# Changing an antibody Fv against a glutathione peroxidase

The target is a glutathione peroxidase from Oceanospirillaceae: MSDKPELPNQLSVNPKSKFYAEEYFEHEIGIRLNGKERNDVEEYCISEGWVKISSPVAKDRFGRPMLVKLKGTVEAYYK

The starting Fv, with its heavy chain (HC) and light chain (LC) each numbered sequentially: VH: EVQLVESGGGLVKPGGSLKLSCAASGFSFGFNYMSWVRQTPEKRLEWVAMINLDGSFSYYPDSVKGRFTISRDNAKNTLYLQMSSLRSEDTAMYYCARQRGTTYIDYWGQGTLVTVSA VL: DIQMTQSPASQSASLGESVTITCLASQTISNEVAWYQQKPGKSPQLLIYAADKLADGVPSRFSGSGSGTKFSFKISSLQAEDFVSYYCQQYLSAYWTFGGGTKLEIK

Modelled complex:
């Protein structure tokens, strides 16, 4: 039986972020914003109440999607 | 243990279509950007597609744009590559690849061979 | 597009020697370069990321360096399993490009 570490207050999929931690991504994670499941969360922060998602239209000069912040009540959990 | 297992390769005639699948396990599939990279008979590595977490964005080089479509089904932990209007230069081993964010590849599948020949 | 010109295409060396492989980028990159090893009949495997950082489990005889347009990959004290192929990759752009590869052969 593998142990699942308690999900942190803030987590990012970006390895350049100080909030990236590979061990959390060994298990299926779910994110809700204002009670609604999201499948597009690239970073969340529970205490500050936001998620970051890719912009559907904006990209930087290197073709990478720009991130937008959505505020609300954040829940993070293992599925 | 991370696993990426590609399937769906085979022999197809020019102008034909083929759909590749990649079954993923051992990690949080929906929190990884994914890509397809091919290796030609001359052993050159060529990136052919990239997809974000929920599939709302996809990226292609000009060589396959309009002919290939990357997609994912996060409920099934499966990545896909729909190929159409295939050409002989598309002959390659096709690898499913897991990315760290929008950066480098940290895990490659075993590959599936696509041969386009008259 | 950012072109990666990898050299040499092939290199002979003996056990215990050191070799250096180079990739030249067509435009300036900070550190967004990765190096992959590919054994015959196998898929590539990550060795180096961010130009100079070793991936988990990679032996310390592998190293990377560089910035700007010139990136180097070095193997110190070559072992038998190291005589395989190596590729660089830039990931500064979402439109990735790879070097042409280097096949390392035992003398």
């Amino acid at each position: 039986m593998s142990d699942k570490p308690e999900l942190p207050n803030q987590l990012s999929v970006n390895p350049k972020s100080k909030f990236y931690a590979e061990e959390y991504f060994e298990h299926e994670i779910g994110i809700r914003l204002n009670g609604k499941e999201r499948n597009d969360v690239e970073e969340y922060c529970i205490s500050e109440g936001w998620v970051k998602i890719s912009s559907p239209v904006a990209k930087d000069r290197f073709g990478r999607p720009m991130l937008v912040k959505l505020k609300g009540t954040v829940e993070a959990y293992y599925k | 243990e991370v696993q990426l297992v590609e399937s769906g390769g085979g022999l197809v005639k020019p102008g034909g279509s083929l759909k590749l699948s990649c079954a993923a396990s051992g990690f949080s599939f929906g929190f990884n950007y994914m890509s397809w990279v091919r290796q030609t008979p001359e052993k050159r590595l060529e990136w052919v597609a990239m997809i974000n977490l929920d599939g709302s964005f996809s990226y292609y080089p000009d060589s396959v744009k309009g002919r290939f479509t990357i997609s994912r089904d996060n409920a099934k932990n499966t990545l896909y590559l729909q190929m159409s209007s295939l050409r002989s230069e598309d002959t390659a081993m096709y690898y499913c690849a897991r990315q760290r964010g929008t950066t480098y590849i940290d895990y490659w599948g075993q590959g599936t061979l696509v041969t386009v020949s008259a | 597009d950012i072109q990666m010109t990898q050299s040499p295409a092939s290199q002979s060396a003996s056990l215990g020697e050191s070799v250096t492989i180079t990739c030249l980028a067509s435009q300036t990159i900070s550190n967004e370069v990765a190096w992959y090893q590919q054994k015959p009949g196998k898929s590539p495997q990550l060795l180096i990321y961010a130009a100079d950082k070793l991936a988990d489990g990679v032996p310390s005889r592998f190293s990377g360096s560089g910035s700007g347009t010139k990136f180097s990959f070095k193997i110190s004290s070559l072992q038998a399993e190291d005589f395989v192929s190596y590729y660089c990759q830039q990931y500064l752009s979402a439109y990735w490009t790879f070097g042409g590869g280097t096949k390392l052969e035992i003398k």

All structures and binding effects described here are computed predictions, and none has been measured.

## HC S28G

What happens when HC Ser28, in CDR-H1, loses its side chain? The serine rests against the target's Phe25 and hydrogen bonds to the backbones of Phe25 and His27.

The predicted effect is positive, and this becomes the working design. Gly28 keeps only the backbone bond to Phe25, but neighbouring HC Phe29 gains a backbone hydrogen bond to the target's Glu28. Glycine's flexibility may let the loop settle more comfortably against the target.

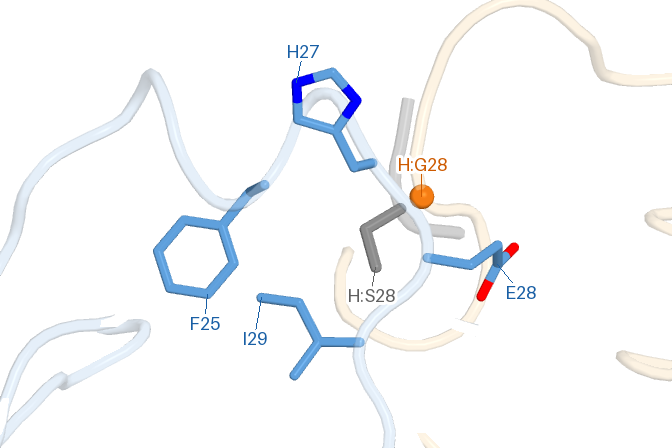
HC S28G near the target's Phe25, His27 and Glu28, with the old side chain in gray, the new residue in orange and target residues in blue. In every panel, a dashed line is a polar contact in that particular model; some don't hold up in repeat predictions, and the text doesn't count them.

## HC F27M

Does it matter if the ring next door becomes a flexible methionine? HC Phe27 only grazes the target's Phe25, Glu26 and Glu28.

Predicted affinity is about the same, so phenylalanine stays. Methionine brushes the same residues just as lightly, which suggests that neither side chain contributes much.

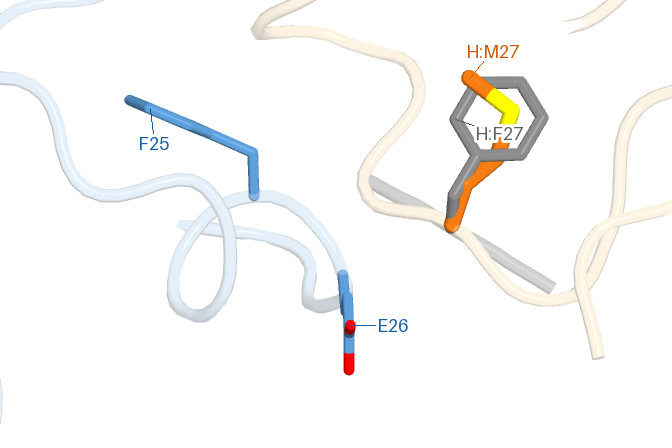
HC F27M beside the target's Phe25 and Glu26.

## HC F27Y and LC E32K/A94G

How does tyrosine fare there, together with two LC changes? LC Glu32, in CDR-L1, forms a salt bridge with the target's Lys16. LC Ala94, in CDR-L3, lies against Gly63 and shares a backbone hydrogen bond with Phe62.

The modelled interaction gets much weaker. The antibody binds in a different pose, with HC Tyr27 skimming the target's Glu28 and Asn39 and neither new LC residue holding a steady contact. Putting a positive charge opposite Lys16 is a plausible cause, though the three changes cannot be separated.

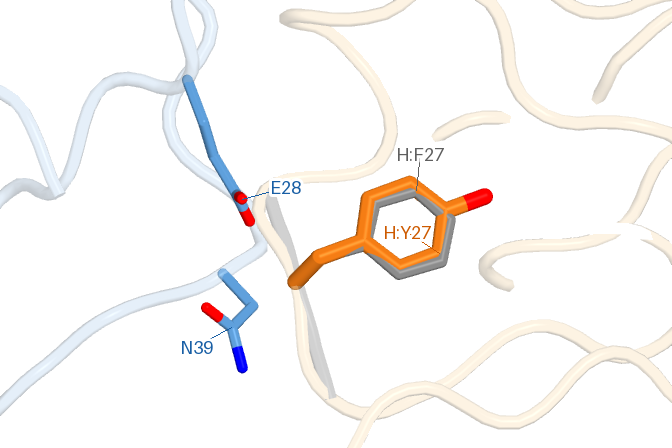
HC F27Y near the target's Glu28 and Asn39, with the earlier binder overlaid on this design's pose.

## HC D54L/R100S/T102H

What if three polar HC residues are replaced together? Asp54, in CDR-H2, touches the target's Asn39 and like-charged Asp40. In CDR-H3, Arg100 lies against Pro15, hydrogen bonds to Tyr20 and forms a salt bridge with Glu22, while Thr102 touches Arg64.

The predicted effect is strongly negative, and no reliable pose emerges. Serine is too short to replace arginine's contacts, which may be part of the cost, but the other changes could contribute too.

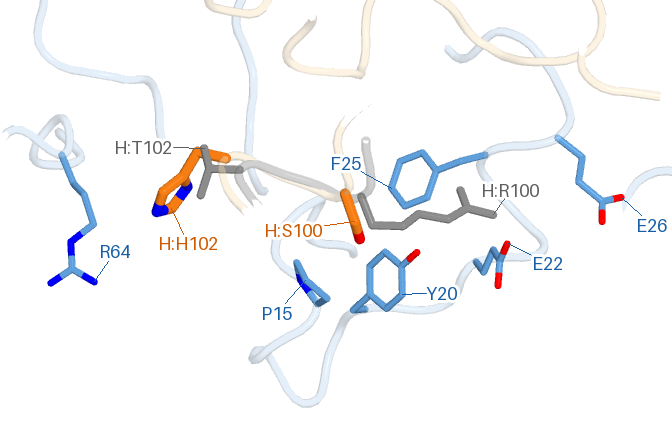
HC R100S/T102H with target residues including Pro15, Tyr20, Glu22 and Arg64.

## HC F57L and LC L92I

What comes of exchanging two hydrophobic residues for others? HC Phe57, in CDR-H2, covers the target's Ser54, Ser55, Pro56 and Pro65. LC Leu92, in CDR-L3, sits against Phe62 and hydrogen bonds through its backbone to Arg64.

Predicted affinity is higher, and both changes join the working design. HC Leu57 touches only Pro56, and LC Ile92 keeps the old contacts. Nearby, LC Ile2 reaches the target's Phe62, LC Ala94 meets Arg64, and LC Glu32 adds a salt bridge to Arg64. The LC seems to sit more snugly against this loop, though either change could be responsible.

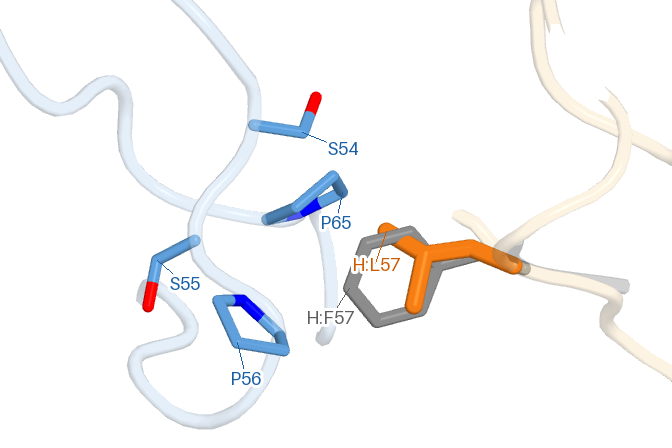
HC F57L beside the target's Ser54, Ser55, Pro56 and Pro65.

## HC L53Y/D54R/L57V

How does CDR-H2 respond to two larger side chains and one smaller? HC Leu53 rests on the target's Glu42, HC Asp54 on Asn39 and Asp40, and HC Leu57 on Pro56.

The modelled interaction gets far weaker, with no dependable pose. Arginine might seem a natural partner for this acidic patch, but it and tyrosine could crowd the site. Without a pose, that remains a guess.

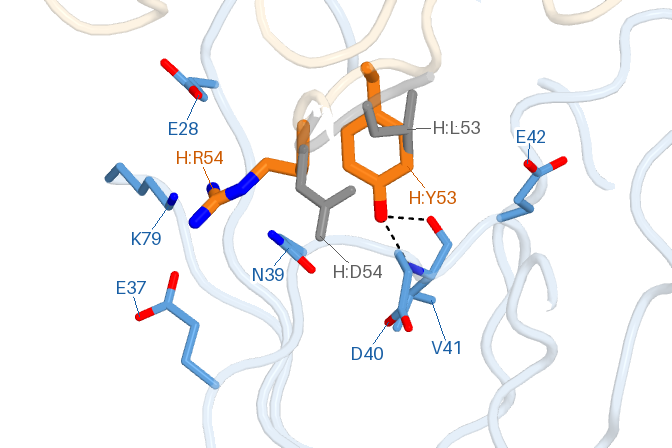
HC L53Y/D54R near the target's Asn39, Asp40, Val41 and Glu42.

## HC Y33S/L53I and LC E32L

What do these changes do on either side of the site? HC Tyr33, in CDR-H1, hydrogen bonds to the target's Glu42 and Ser54, and HC Leu53 also touches Glu42. LC Glu32 pairs with both Lys16 and Arg64.

Predicted affinity is much lower, and again the binding pose is uncertain. Serine lacks tyrosine's reach and leucine cannot form salt bridges, so the design probably gives up two polar anchors at once.

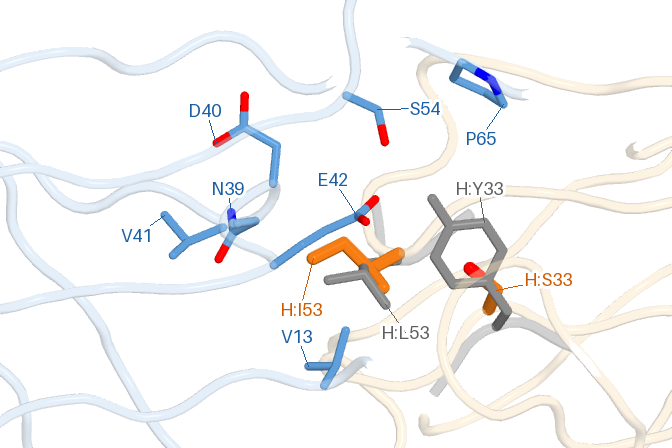
HC Y33S/L53I near the target's Asp40, Glu42 and Ser54.

## HC F29W/F31P/Y104G

What if the aromatic residues are rearranged? HC Phe29 bonds through its backbone to the target's Glu28, and HC Phe31 nestles among Val13, Phe25, Ile29 and Ile31. HC Tyr104, in CDR-H3, only just reaches Pro15.

The predicted effect is strongly negative. In an altered pose, HC Trp29 occupies that hydrophobic patch and extends to Leu11, Val41 and Tyr44. HC Pro31 retains only Val13 and Phe25, and HC Gly104 makes no lasting contact. Tryptophan's extensive packing apparently cannot make up for disturbing the original arrangement.

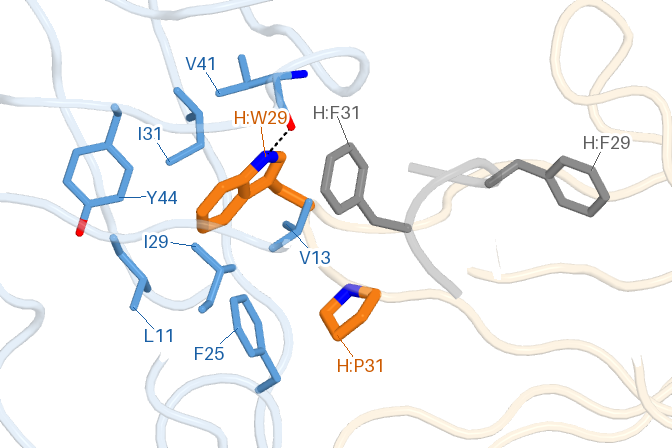
HC F29W/F31P among the target's Val13, Phe25, Ile29, Ile31 and Val41, with the earlier binder overlaid on this design's pose.

## HC F31W/G101S and LC A94I

What about tryptophan at HC position 31, in the same hydrophobic patch, plus two other enlargements? HC Gly101, in CDR-H3, shares a backbone hydrogen bond with the target's Val13. LC Ala94 bonds to the Phe62 backbone and touches Gly63 and Arg64.

The modelled interaction gets stronger, and all three enter the working design. HC Trp31 keeps phenylalanine's contacts, reaches Val41 and hydrogen bonds to the backbone of Ile29. HC Ser101 trades the backbone bond for packing against Val13 and Asn14, while LC Ile94 keeps alanine's partners. Tryptophan offers both a larger ring and a hydrogen bond donor, an appealing explanation, although it is not tested alone.

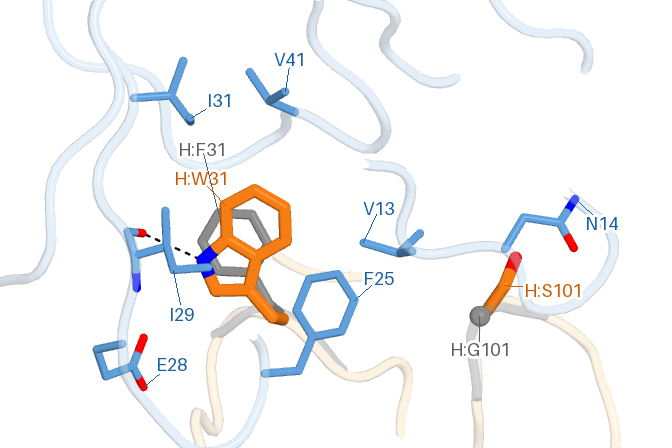
HC F31W/G101S with the target's Val13, Asn14, Phe25, Ile29, Ile31 and Val41.

## HC R100F and LC E32W

Can aromatic rings stand in for charged side chains? HC Arg100 now lies along the target's Pro15 and Tyr20, hydrogen bonding to the latter. LC Glu32 still bridges Lys16 and Arg64.

Predicted affinity is far lower. Both rings rest against the same partners, but the hydrogen bond and salt bridges disappear, and CDR-H1 loses contacts with Glu28 and Val41. Packing alone seems a poor substitute at one or both positions.

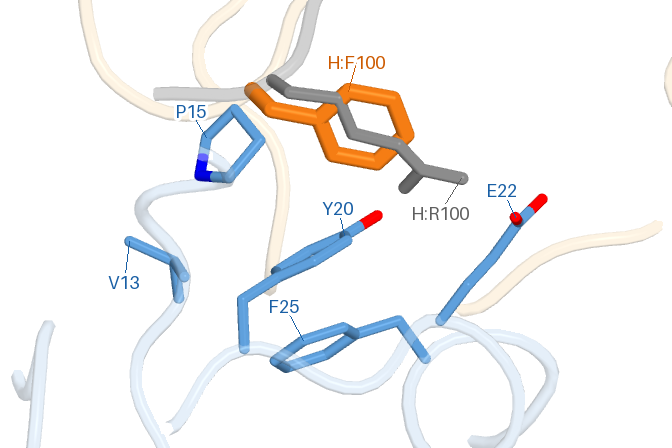
HC R100F near the target's Pro15, Tyr20 and Glu22.

## HC Y33M/Y59K

What happens when two tyrosines become flexible chains? HC Tyr33 bonds to the target's Glu42 and Ser54, whereas HC Tyr59, in CDR-H2, merely brushes Gly63 and Pro65.

The predicted effect is negative, by a wide margin. HC Met33 hardly reaches Glu42, and HC Lys59 lands near the target's own Lys59. Lost hydrogen bonds and charge repulsion may both play a part.

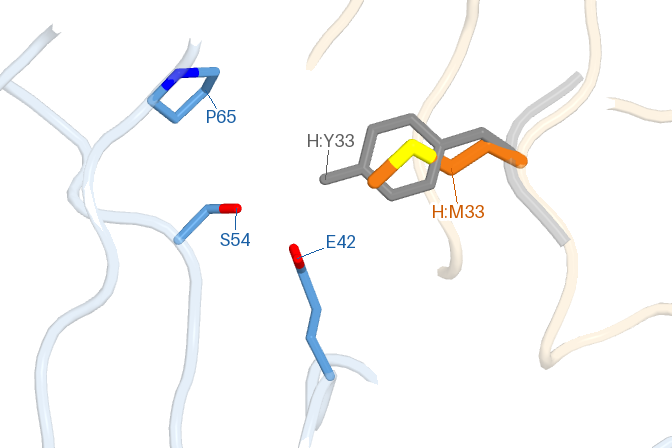
HC Y33M near the target's Glu42, Ser54 and Pro65.

## HC G28R/Y59N

How does arginine compare with glycine in CDR-H1, when the lightly engaged HC Tyr59 also becomes asparagine? HC Gly28 holds a backbone hydrogen bond to the target's Phe25.

The modelled interaction gets much weaker. HC Arg28 leans on the target's Glu28, and HC Asn59 just grazes Lys59. The bond to Phe25 goes, as do those from HC Phe29 and Gly30 to Glu28 and from HC Trp31 to Ile29. This fits the idea that the loop prefers glycine, though losing the tyrosine may also matter.

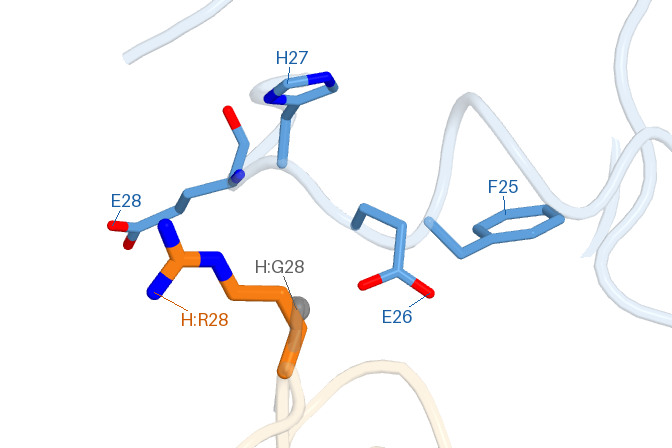
HC G28R beside the target's Phe25, Glu26, His27 and Glu28.

## HC L57I

Does side-chain branching matter where HC Leu57 meets the target's Pro56?

Predicted affinity is essentially unchanged, and leucine stays. Isoleucine makes the same contact, so this spot appears to accept either shape.

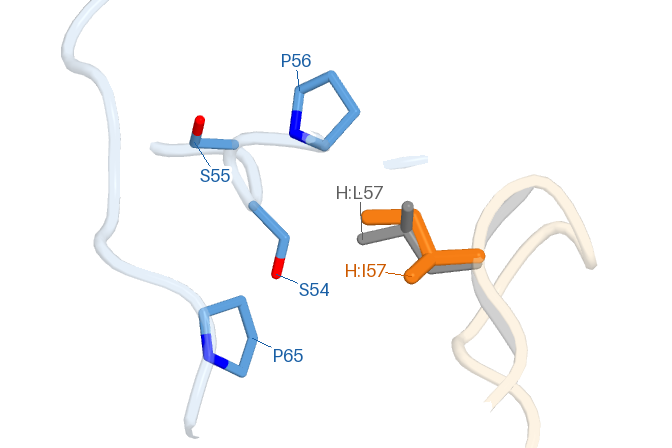
HC L57I beside the target's Ser54, Ser55, Pro56 and Pro65.

## LC E32D

What does a shorter acid do at LC position 32? Glutamate lies against the target's Lys16 and forms salt bridges with it and Arg64.

The predicted effect is roughly neutral, so the working design keeps glutamate. Aspartate loses the packing but preserves both salt bridges, suggesting that charge matters more than length.

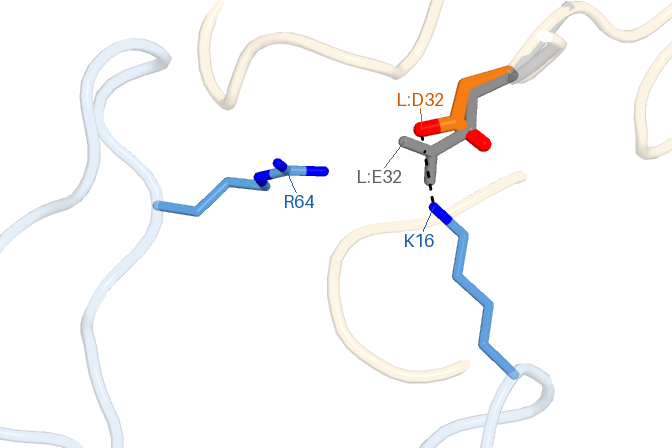
LC E32D with the target's Lys16 and Arg64.

## HC N32A/D54N and LC W96T

What follows when an acid becomes an amide and two other residues shrink? HC Asp54 touches the target's Asn39 and negatively charged Asp40. HC Asn32, in CDR-H1, and LC Trp96, in CDR-L3, have no consistent target contact.

Predicted affinity is higher, and all three changes are kept. HC Asn54 retains the packing and adds a hydrogen bond to Asn39. HC Leu57 shifts from Pro56 to Pro65, joined by HC Tyr59, while HC Tyr33 loses its bond to Ser54. Relieving repulsion with Asp40 is a likely benefit. The other two new residues still make no steady contact, but could act indirectly.

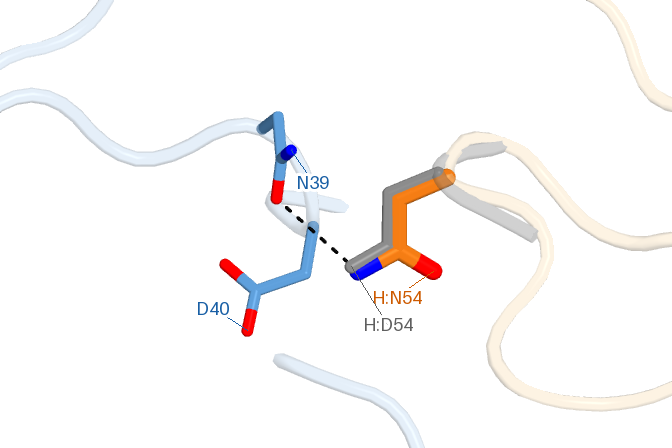
HC D54N beside the target's Asn39 and Asp40.

## The resulting design

The best design carries HC S28G/F31W/N32A/D54N/F57L/G101S and LC L92I/A94I/W96T. Its interface is modelled with confidence, and its predicted affinity is far higher than that of the starting Fv.

Its sequence is: VH: EVQLVESGGGLVKPGGSLKLSCAASGFGFGWAYMSWVRQTPEKRLEWVAMINLNGSLSYYPDSVKGRFTISRDNAKNTLYLQMSSLRSEDTAMYYCARQRSTTYIDYWGQGTLVTVSA VL: DIQMTQSPASQSASLGESVTITCLASQTISNEVAWYQQKPGKSPQLLIYAADKLADGVPSRFSGSGSGTKFSFKISSLQAEDFVSYYCQQYISIYTTFGGGTKLEIK

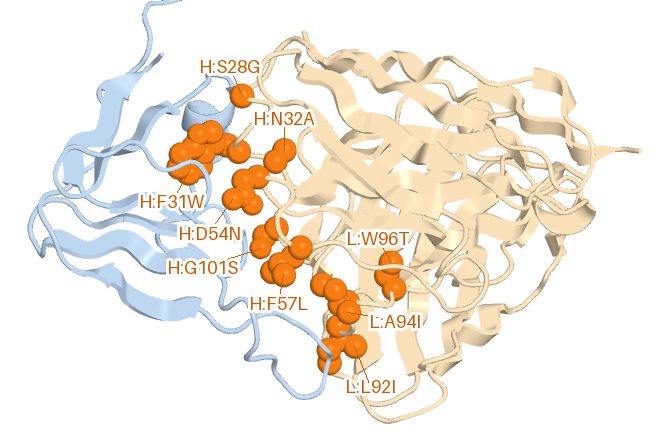
The final complex, with the target in pale blue, the binder in pale orange and side chains that differ from the start as orange spheres.

## What this target wants

The predictions favor a large aromatic at HC 31, filling the target's patch of Val13, Phe25, Ile29, Ile31 and Val41. Glycine at HC 28 appears to support the backbone hydrogen bonds alongside it.

Around that patch, they favor matched polar partners: tyrosine at HC 33 for Glu42, neutral asparagine at HC 54 for Asn39 and Asp40, arginine at HC 100 for Tyr20, and either acid at LC 32 for Lys16 and Arg64. Isoleucines at LC 92 and 94 suit the target's Phe62 loop, and leucine and tyrosine at HC 57 and 59 cover Pro65.

The modelled results argue against trading the polar anchors for hydrophobic or tiny residues, placing lysine opposite the target's lysines, or adding bulk at HC 28, 29, 53 and 54. These warnings all come from combined changes, so each is less certain for any single position.